# Reading substitutions in a minibinder for gluconate 5-dehydrogenase

The target is gluconate 5-dehydrogenase from leotiomyceta, possibly a single domain of it: MNYTGSPRPPFRFRENERLSSSPQGFPFPRRSPHRCALKLPRHMISDASGGRIVLISSISAHRVNYPQPQAAYNVSKAGILQLRASLAAEWSQYGIRVNSISPGYMDTALNEGDALAPCRQIWADRNPMGRMGDPREMASPVVFLCSEVAGSYVNGADIVDDGGGLVF

The starting minibinder has 75 residues: MTAKELFDFLVEYLSSISDNFALFVYDKKTGKLYAYVGKIDDKELYEILEKIADASPEDQIDALAELFRKISEKN

A model of the two together, with the target as the first chain:
């Protein structure tokens, strides 16, 4: 059984910290997703063989969404794409596979109301399958990516699960 | 390091840089799937996450679908 881990806020950069970006200058942990903060401690490496990590990005990481503005969301999700690629490369030596899913728009009750009604038609019209996705259709790739049999050679991939919306 | 420890480490790290992440870590030794969705302090979410961790193969898709529905509703 598992909860989410403790969601307490970990480190935060001190905003006026000197930028010690020279390769030899590692003063203290920095908020660099792939350089300083994500190196596994040595004592944590010994039994990590075979972890399967799936990060959730978005089609908005690949292409600016339409019609709603959400620039900060888009940037955050683009960061997830590069993080998955970096960890896949850096942690493969420990038997860890790291992949991501970029979901398209999902059809839920909250997306049906008031302010989103015009968006729903736009999203469906700009999709070659003519519809939004069902949440079950986003769940299946997680199972595939975590499978020891079906996904064993899939590492560093992003599965765009959007009904083809991104390429249309 | 166990998959649980890896999961806890990643949740802590990712929480420090973003509110809008979701993450799964599969523990191949136990067959459990750990899941996290950032910045949701919701008893219903925790119940969904527990279902995911304990789901049989037959029920995994439905349990994960509940989570994706919850994620979509927060966006």
């Amino acid at each position: 059984m598992n909860y989410t881990g403790s969601p307490r806020p970990p480190f935060r950069f001190r905003e006026n910290e000197r930028l010690s970006s020279s390769p030899q200058g590692f003063p203290f942990p920095r908020r660099s997703p792939h350089r300083c903060a994500l190196k596994l401690p040595r004592h944590m490496i010994s039994d990590a063989s075979g972890g399967r990590i799936v990060l959730i990005s978005s089609i908005s990481a690949h292409r600016v969404n339409y019609p709603q503005p959400q620039a900060a969301y888009n940037v955050s999700k683009a960061g997830i794409l590069q993080l998955r690629a970096s960890l896949a490369a850096e942690w493969s030596q420990y038997g860890i596979r790291v992949n991501s899913i970029s979901p398209g728009y999902m059809d839920t009750a909250l997306n049906e109301g008031d302010a989103l009604a015009p968006c729903r038609q736009i999203w469906a019209d700009r999709n070659p399958m003519g519809r939004m996705g069902d949440p079950r259709e986003m769940a299946s790739p997680v199972v595939f990516l975590c499978s020891e049999v079906a996904g064993s050679y899939v590492n560093g991939a992003d599965i765009v699960d959007d009904g083809g919306g991104l390429v249309f | 390091m166990t998959a649980k420890e890896l999961f806890d480490f990643l949740v802590e790290y990712l929480s420090s840089i973003s509110d809008n992440f979701a993450l799964f870590v599969y523990d191949k030794k136990t067959g459990k799937l750990y899941a996290y969705v950032g910045k949701i302090d919701d008893k219903e979410l925790y119940e969904i996450l527990e279902k995911i961790a304990d789901a049989s193969p037959e029920d995994q898709i439905d349990a994960l679908a509940e989570l994706f529905r919850k994620i979509s509703e927060k966006n």

The site centers on a target strand, Gly51 to Ile56, which pairs with the binder's first strand. On one side, binder helix 1 meets target Leu38, Met44 and Trp91. On the other, helix 3 lies against target Met106 and the helix around Ala139.

Every structure and binding effect here is computed, not measured. Each step is compared with the parent sequence, the best design up to that point.

## Step 1: Ala3Ile

What does a larger, branched side chain do early in helix 1?

Prediction: Ala3Ile is strongly advantageous and enters the parent sequence. Alanine has no stable contact, whereas isoleucine rests against target Ala48, Gly50 and Gly51, and the binder repositions. These small residues probably leave room that a longer hydrophobic side chain can fill.

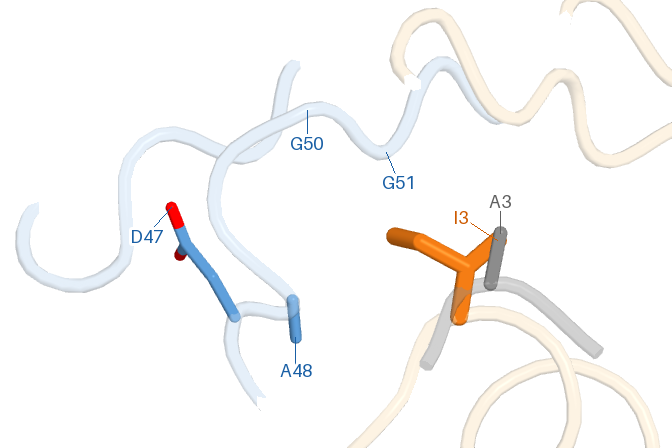
Ala3Ile beside target Ala48, Gly50 and Gly51, with the old side chain gray, the new one orange and the target blue. Only one of the repeated predictions is pictured each time, with dashes for its possible hydrogen bonds; the discussion ignores those that don't recur across predictions.

## Step 2: Asn20Pro and Phe68Leu

How do a loop proline and a leucine in helix 3 fare together?

Prediction: They are severely damaging and are discarded. Phe68 spans target Ile56, Met106, Pro135, Met138, Ala139 and Val142; leucine keeps only Met138 and Ala139. Position 20 trades packing against target Tyr73 for a graze of Lys77. The binder shifts, and its Met1 loses a backbone hydrogen bond to target Ala48. An underfilled hydrophobic pocket is a plausible cause, though proline may contribute.

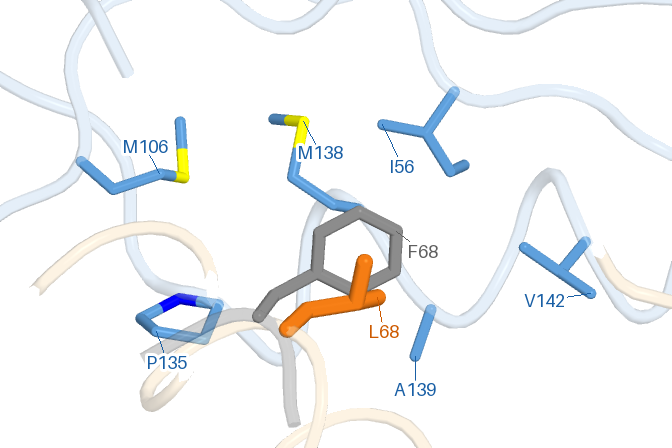
Phe68Leu among target Ile56, Met106, Pro135, Met138, Ala139 and Val142.

## Step 3: Ala53Gln and Ser72Ala

What follows from adding an amide in helix 2 and removing a hydroxyl in helix 3?

Prediction: The pair is advantageous, and both join the parent sequence. Binder position 53, previously without a stable contact, now brushes target Phe13 and Arg14. Ala72 contacts target Met106 as serine did, and may better suit both that nonpolar neighbor and its own helix. With a small repositioning, binder Ile71 reaches target Ile56 and Asn75 reaches target Tyr73. Neither substitution can be credited alone.

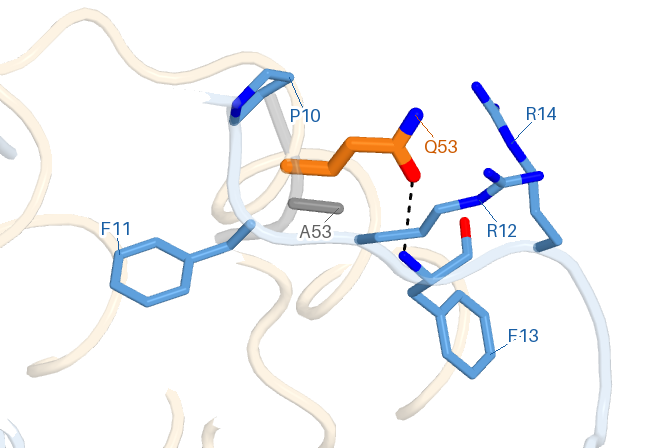
Ala53Gln near target Phe13 and Arg14, with the old binder overlaid on the new pose.

## Step 4: Lys4Thr and Leu33Phe

What about threonine in helix 1 with an aromatic ring on strand 2?

Prediction: This combination is damaging and is dropped. Phe33 reaches target Val142, which leucine did not, but Thr4 lacks the lysine's hydrogen bond to the backbone of target Glu17. Binder Ile3 also leaves target Gly50. The added packing apparently fails to offset the losses.

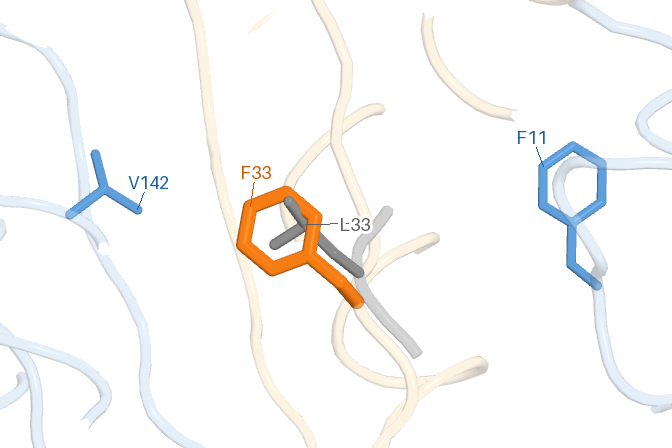
Leu33Phe with target Phe11 and Val142.

## Step 5: Leu23His and Phe24Lys

How does strand 1 respond to polar side chains?

Prediction: The effect is severely damaging, so the parent sequence stays. Leu23 lies against target Leu55, while Phe24 pairs its backbone with target Val54 and sets its ring against Ile56 and Val142. The variant has no reliable placement. Burying polar or charged groups on this hydrophobic surface would probably cost hydration with little in return.

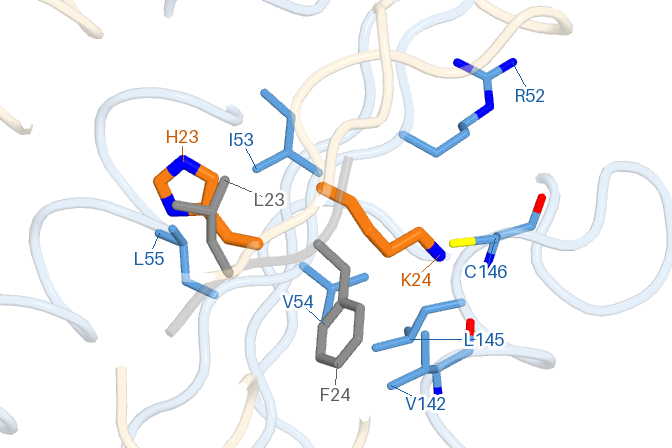
Leu23His and Phe24Lys, overlaid on the parent's pose, beside target Val54, Leu55 and Val142.

## Step 6: Asp62Glu and Phe68Asn

What happens when helix 3 receives a longer acid and a small amide?

Prediction: Together they are severely damaging, and neither is kept. In the parent sequence, Asp62 forms a salt bridge with target Arg136 and Phe68 fills its hydrophobic pocket. The variant cannot be positioned with confidence. Glutamate preserves the charge, so suspicion falls mainly on asparagine, which is much smaller and more polar than phenylalanine.

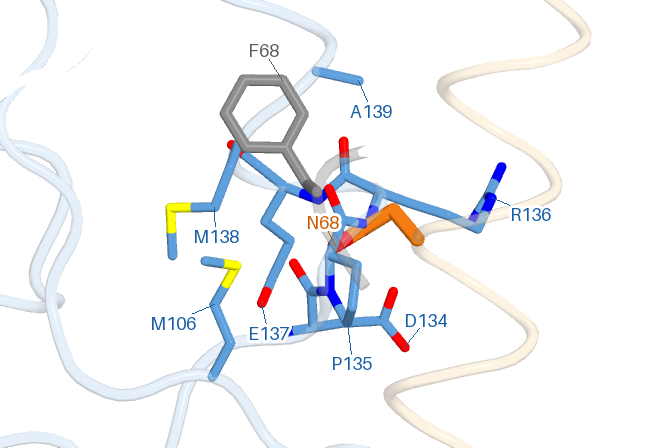
Phe68Asn, overlaid on the parent's pose, near target Met106, Pro135, Met138 and Ala139.

## Step 7: Phe24Gln and Gln60Val

What if strand 1 gains a glutamine while helix 3 loses one?

Prediction: The exchange is severely damaging and is set aside. Gln60 only skims target Asn2 and Phe11, whereas Phe24 covers target Ile56 and Val142. No dependable binding arrangement emerges. As with lysine, losing the hydrophobic ring at 24 is the likelier problem, although neither variant isolates it.

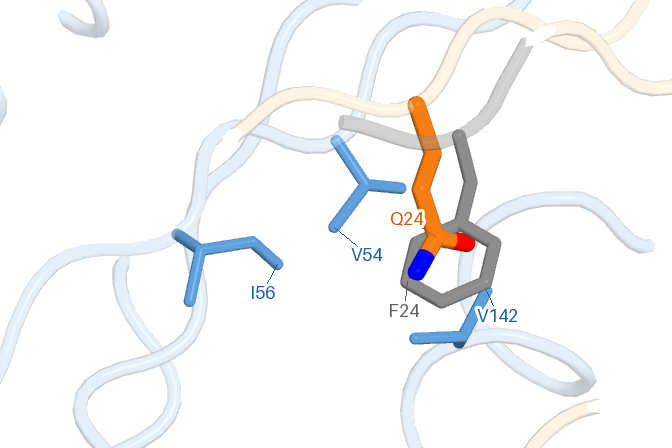
Phe24Gln beside target Val54, Ile56 and Val142.

## Step 8: Glu12Ala and Ile61Leu

How much do a trimmed side chain in helix 1 and an isomer in helix 3 matter?

Prediction: These substitutions are severely damaging and are not retained. Ala12 loses the glutamate's contact with target Arg30, and with it any charge attraction. Leu61 meets target Arg136, Ala139 and Ser140 just as isoleucine does, yet the binder adopts a different pose. The local contacts do not explain so large an effect.

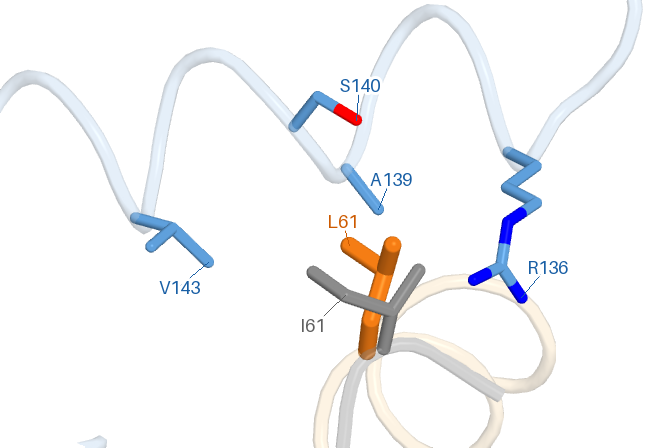
Ile61Leu near target Arg136, Ala139 and Ser140, with the old binder overlaid on the new pose.

## Step 9: Ala22Leu and Phe68Leu

What comes of leucine in both strand 1 and helix 3?

Prediction: The result is severely damaging, leaving the parent sequence unchanged. Ala22 pairs its backbone with target Ile56, and both Ala22 and Phe68 contact that residue. The variant's placement is uncertain. Extra bulk at 22 apparently cannot replace the ring at 68, but its own effect remains unknown.

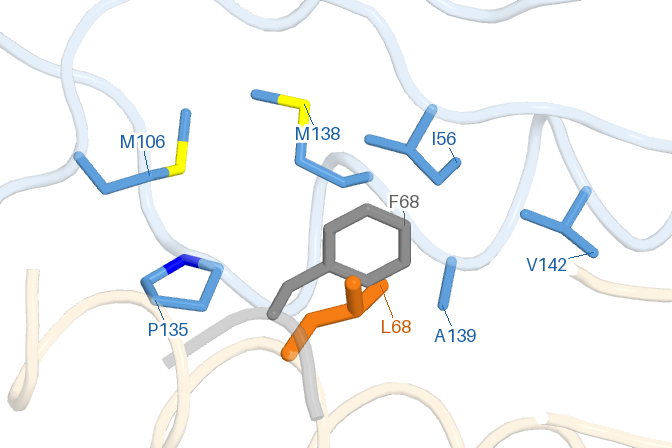
Phe68Leu with target Ile56, Met106, Met138 and Val142.

## Step 10: Pro57His and Ala65Trp

How does helix 3 take histidine and tryptophan?

Prediction: The pair proves severely damaging and is abandoned. His57 loses the proline's faint contact with target Asn2. Ala65 sits against target Pro135 and Arg136, but tryptophan merely grazes Arg136 and Ala139. Binder Ile61 also leaves target Arg136, Ala139 and Ser140, suggesting that the bulky ring props the helices apart. Removing proline may alter the helix too.

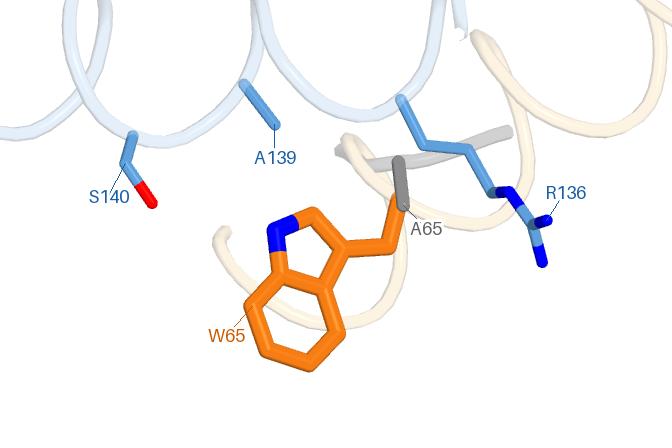
Ala65Trp near target Arg136, Ala139 and Ser140, with the old binder overlaid on the new pose.

## Step 11: Asn20Asp and Gln53Ala

What does a loop acid do when alanine returns to helix 2?

Prediction: The pair is tolerated, with no clear gain, and is not adopted. Asp20 keeps the contact with target Tyr73 and adds a hydrogen bond through its backbone to target Lys77. Position 53 swaps light contacts with target Phe13 and Arg14 for one with Pro9, and binder Ile71 leaves target Ile56. Either these changes are minor or they cancel.

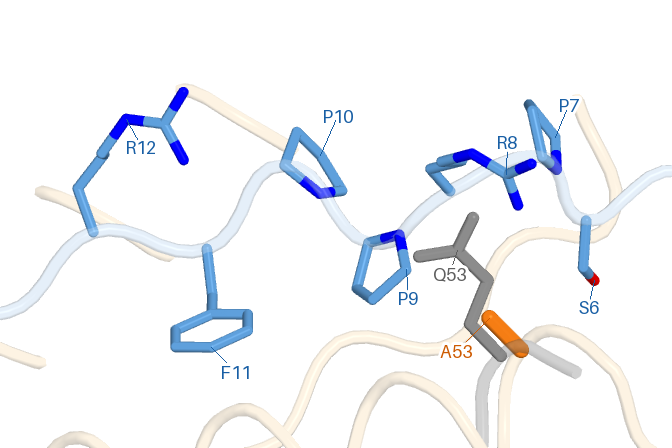
Gln53Ala beside target Pro9, Pro10, Phe11 and Arg12.

## Step 12: Lys28Arg

Does the kind of positive charge matter in the loop after strand 1?

Prediction: Arginine is tolerated, making little difference, so lysine stays. Both form a backbone hydrogen bond with target Gly50 and a salt bridge with target Glu148, and both lie near the similarly charged target Arg52. The balance of attraction and repulsion probably changes little.

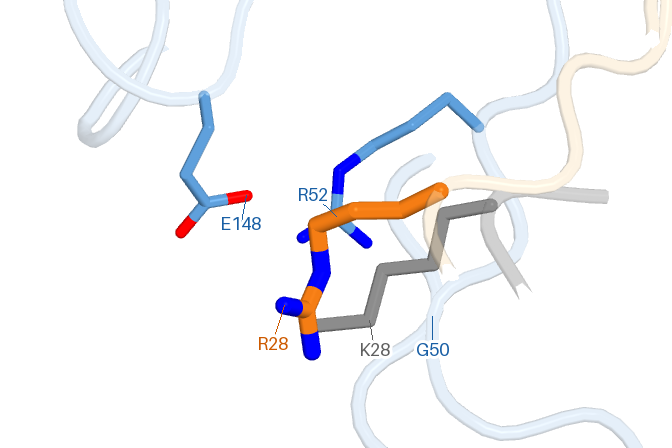
Lys28Arg among target Gly50, Arg52 and Glu148.

## Step 13: Ala22Ile and Leu64Ile

What does isoleucine do in both strand 1 and helix 3?

Prediction: These substitutions are advantageous, and both enter the parent sequence. Ile22 preserves the backbone pairing and packing with target Ile56, and its branching generally suits strands. Leu64 only brushes target Ala139 and Val143, whereas Ile64 settles against Ala139 and Val142. As the binder shifts, Ser18 and the Asn20 backbone gain hydrogen bonds to target Ser76 and Lys77, respectively, while Ile61, Ile71 and Ala72 lose some packing. A closer overall fit is plausible, with the credit unresolved.

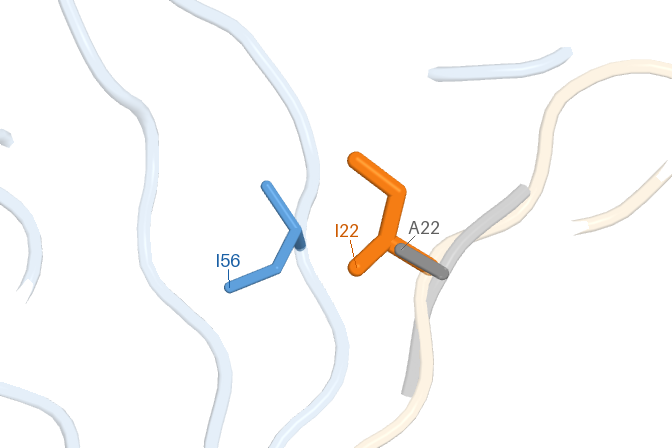
Ala22Ile beside target Ile56, with the old binder overlaid on the new pose.

## Step 14: Val25Met

How does a longer, flexible side chain fare in strand 1?

Prediction: Val25Met is damaging, and valine remains. Both residues contact target Ile53, but with methionine, binder Leu10 loses that same partner and Lys29 loses its hydrogen bond to the backbone of target Ser49. The longer side chain may crowd its neighbors.

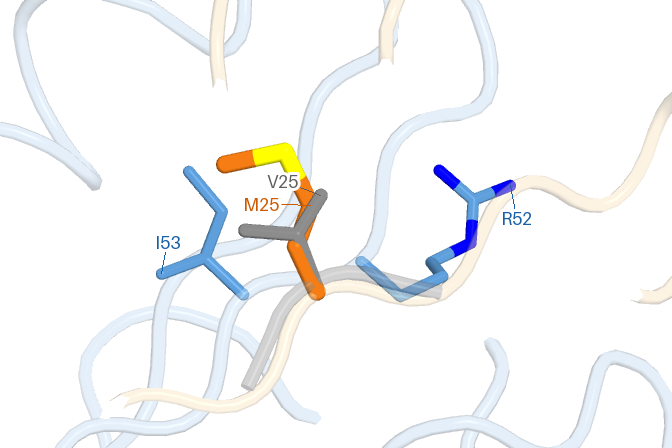
Val25Met beside target Arg52 and Ile53.

## Step 15: Lys4Met

What if helix 1 keeps a long side chain at position 4 without the charge?

Prediction: The substitution is damaging and is left out. Lys4 has no stable contact in this parent sequence, while methionine reaches target Arg42. Binder Ile3 and Leu10 gain packing, but binder Met1 loses target Leu40 and Met44, including its backbone bond to Met44. Loosening that terminal attachment may outweigh the gains.

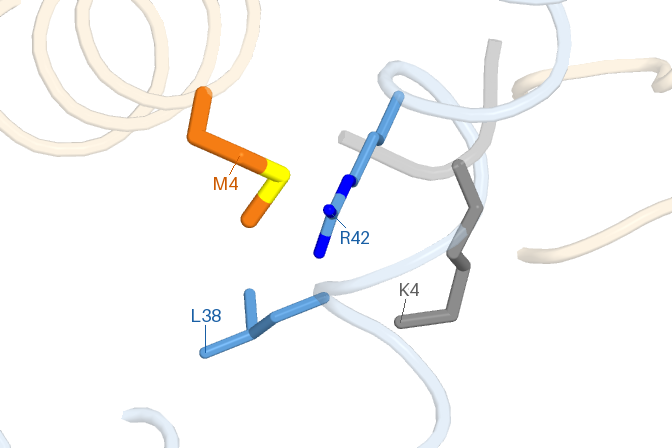
Lys4Met near target Leu38 and Arg42, with the old binder overlaid on the new pose.

## What this target wants from a binder

The best design carries Ala3Ile, Ala22Ile, Ala53Gln, Leu64Ile and Ser72Ala. It is predicted to be far better than the start, with a confidently modelled interface: MTIKELFDFLVEYLSSISDNFILFVYDKKTGKLYAYVGKIDDKELYEILEKIQDASPEDQIDAIAELFRKIAEKN

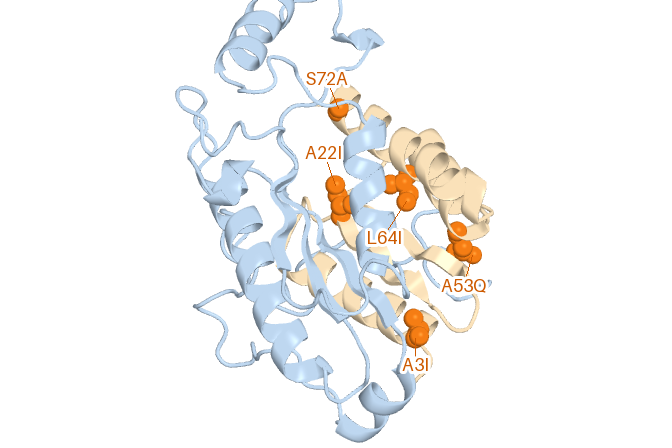
The final complex, with the target pale blue, the binder pale orange and side chains that differ from the start as orange spheres.

The predictions favor a hydrophobic strand whose positions 22, 24 and 26 pair with target Ile56, Val54 and Arg52, with phenylalanine at 24 and compact valine at 25. In helix 1, they favor isoleucine at 3, the only gain traced to a single substitution, while Leu6 and Leu10 cover target Trp91.

In helix 3, the favored pattern is a broad ring at 68, a small residue at 65 and isoleucine at 64, the last alongside Ile22. Asp62 faces target Arg136, and either lysine or arginine serves at 28.

The predictions argue against polar residues at 23 and 24, shrinking 68 and enlarging 65, although these were all tested in pairs. They also disfavor methionine at 4 or 25, where local packing comes at the expense of contacts elsewhere.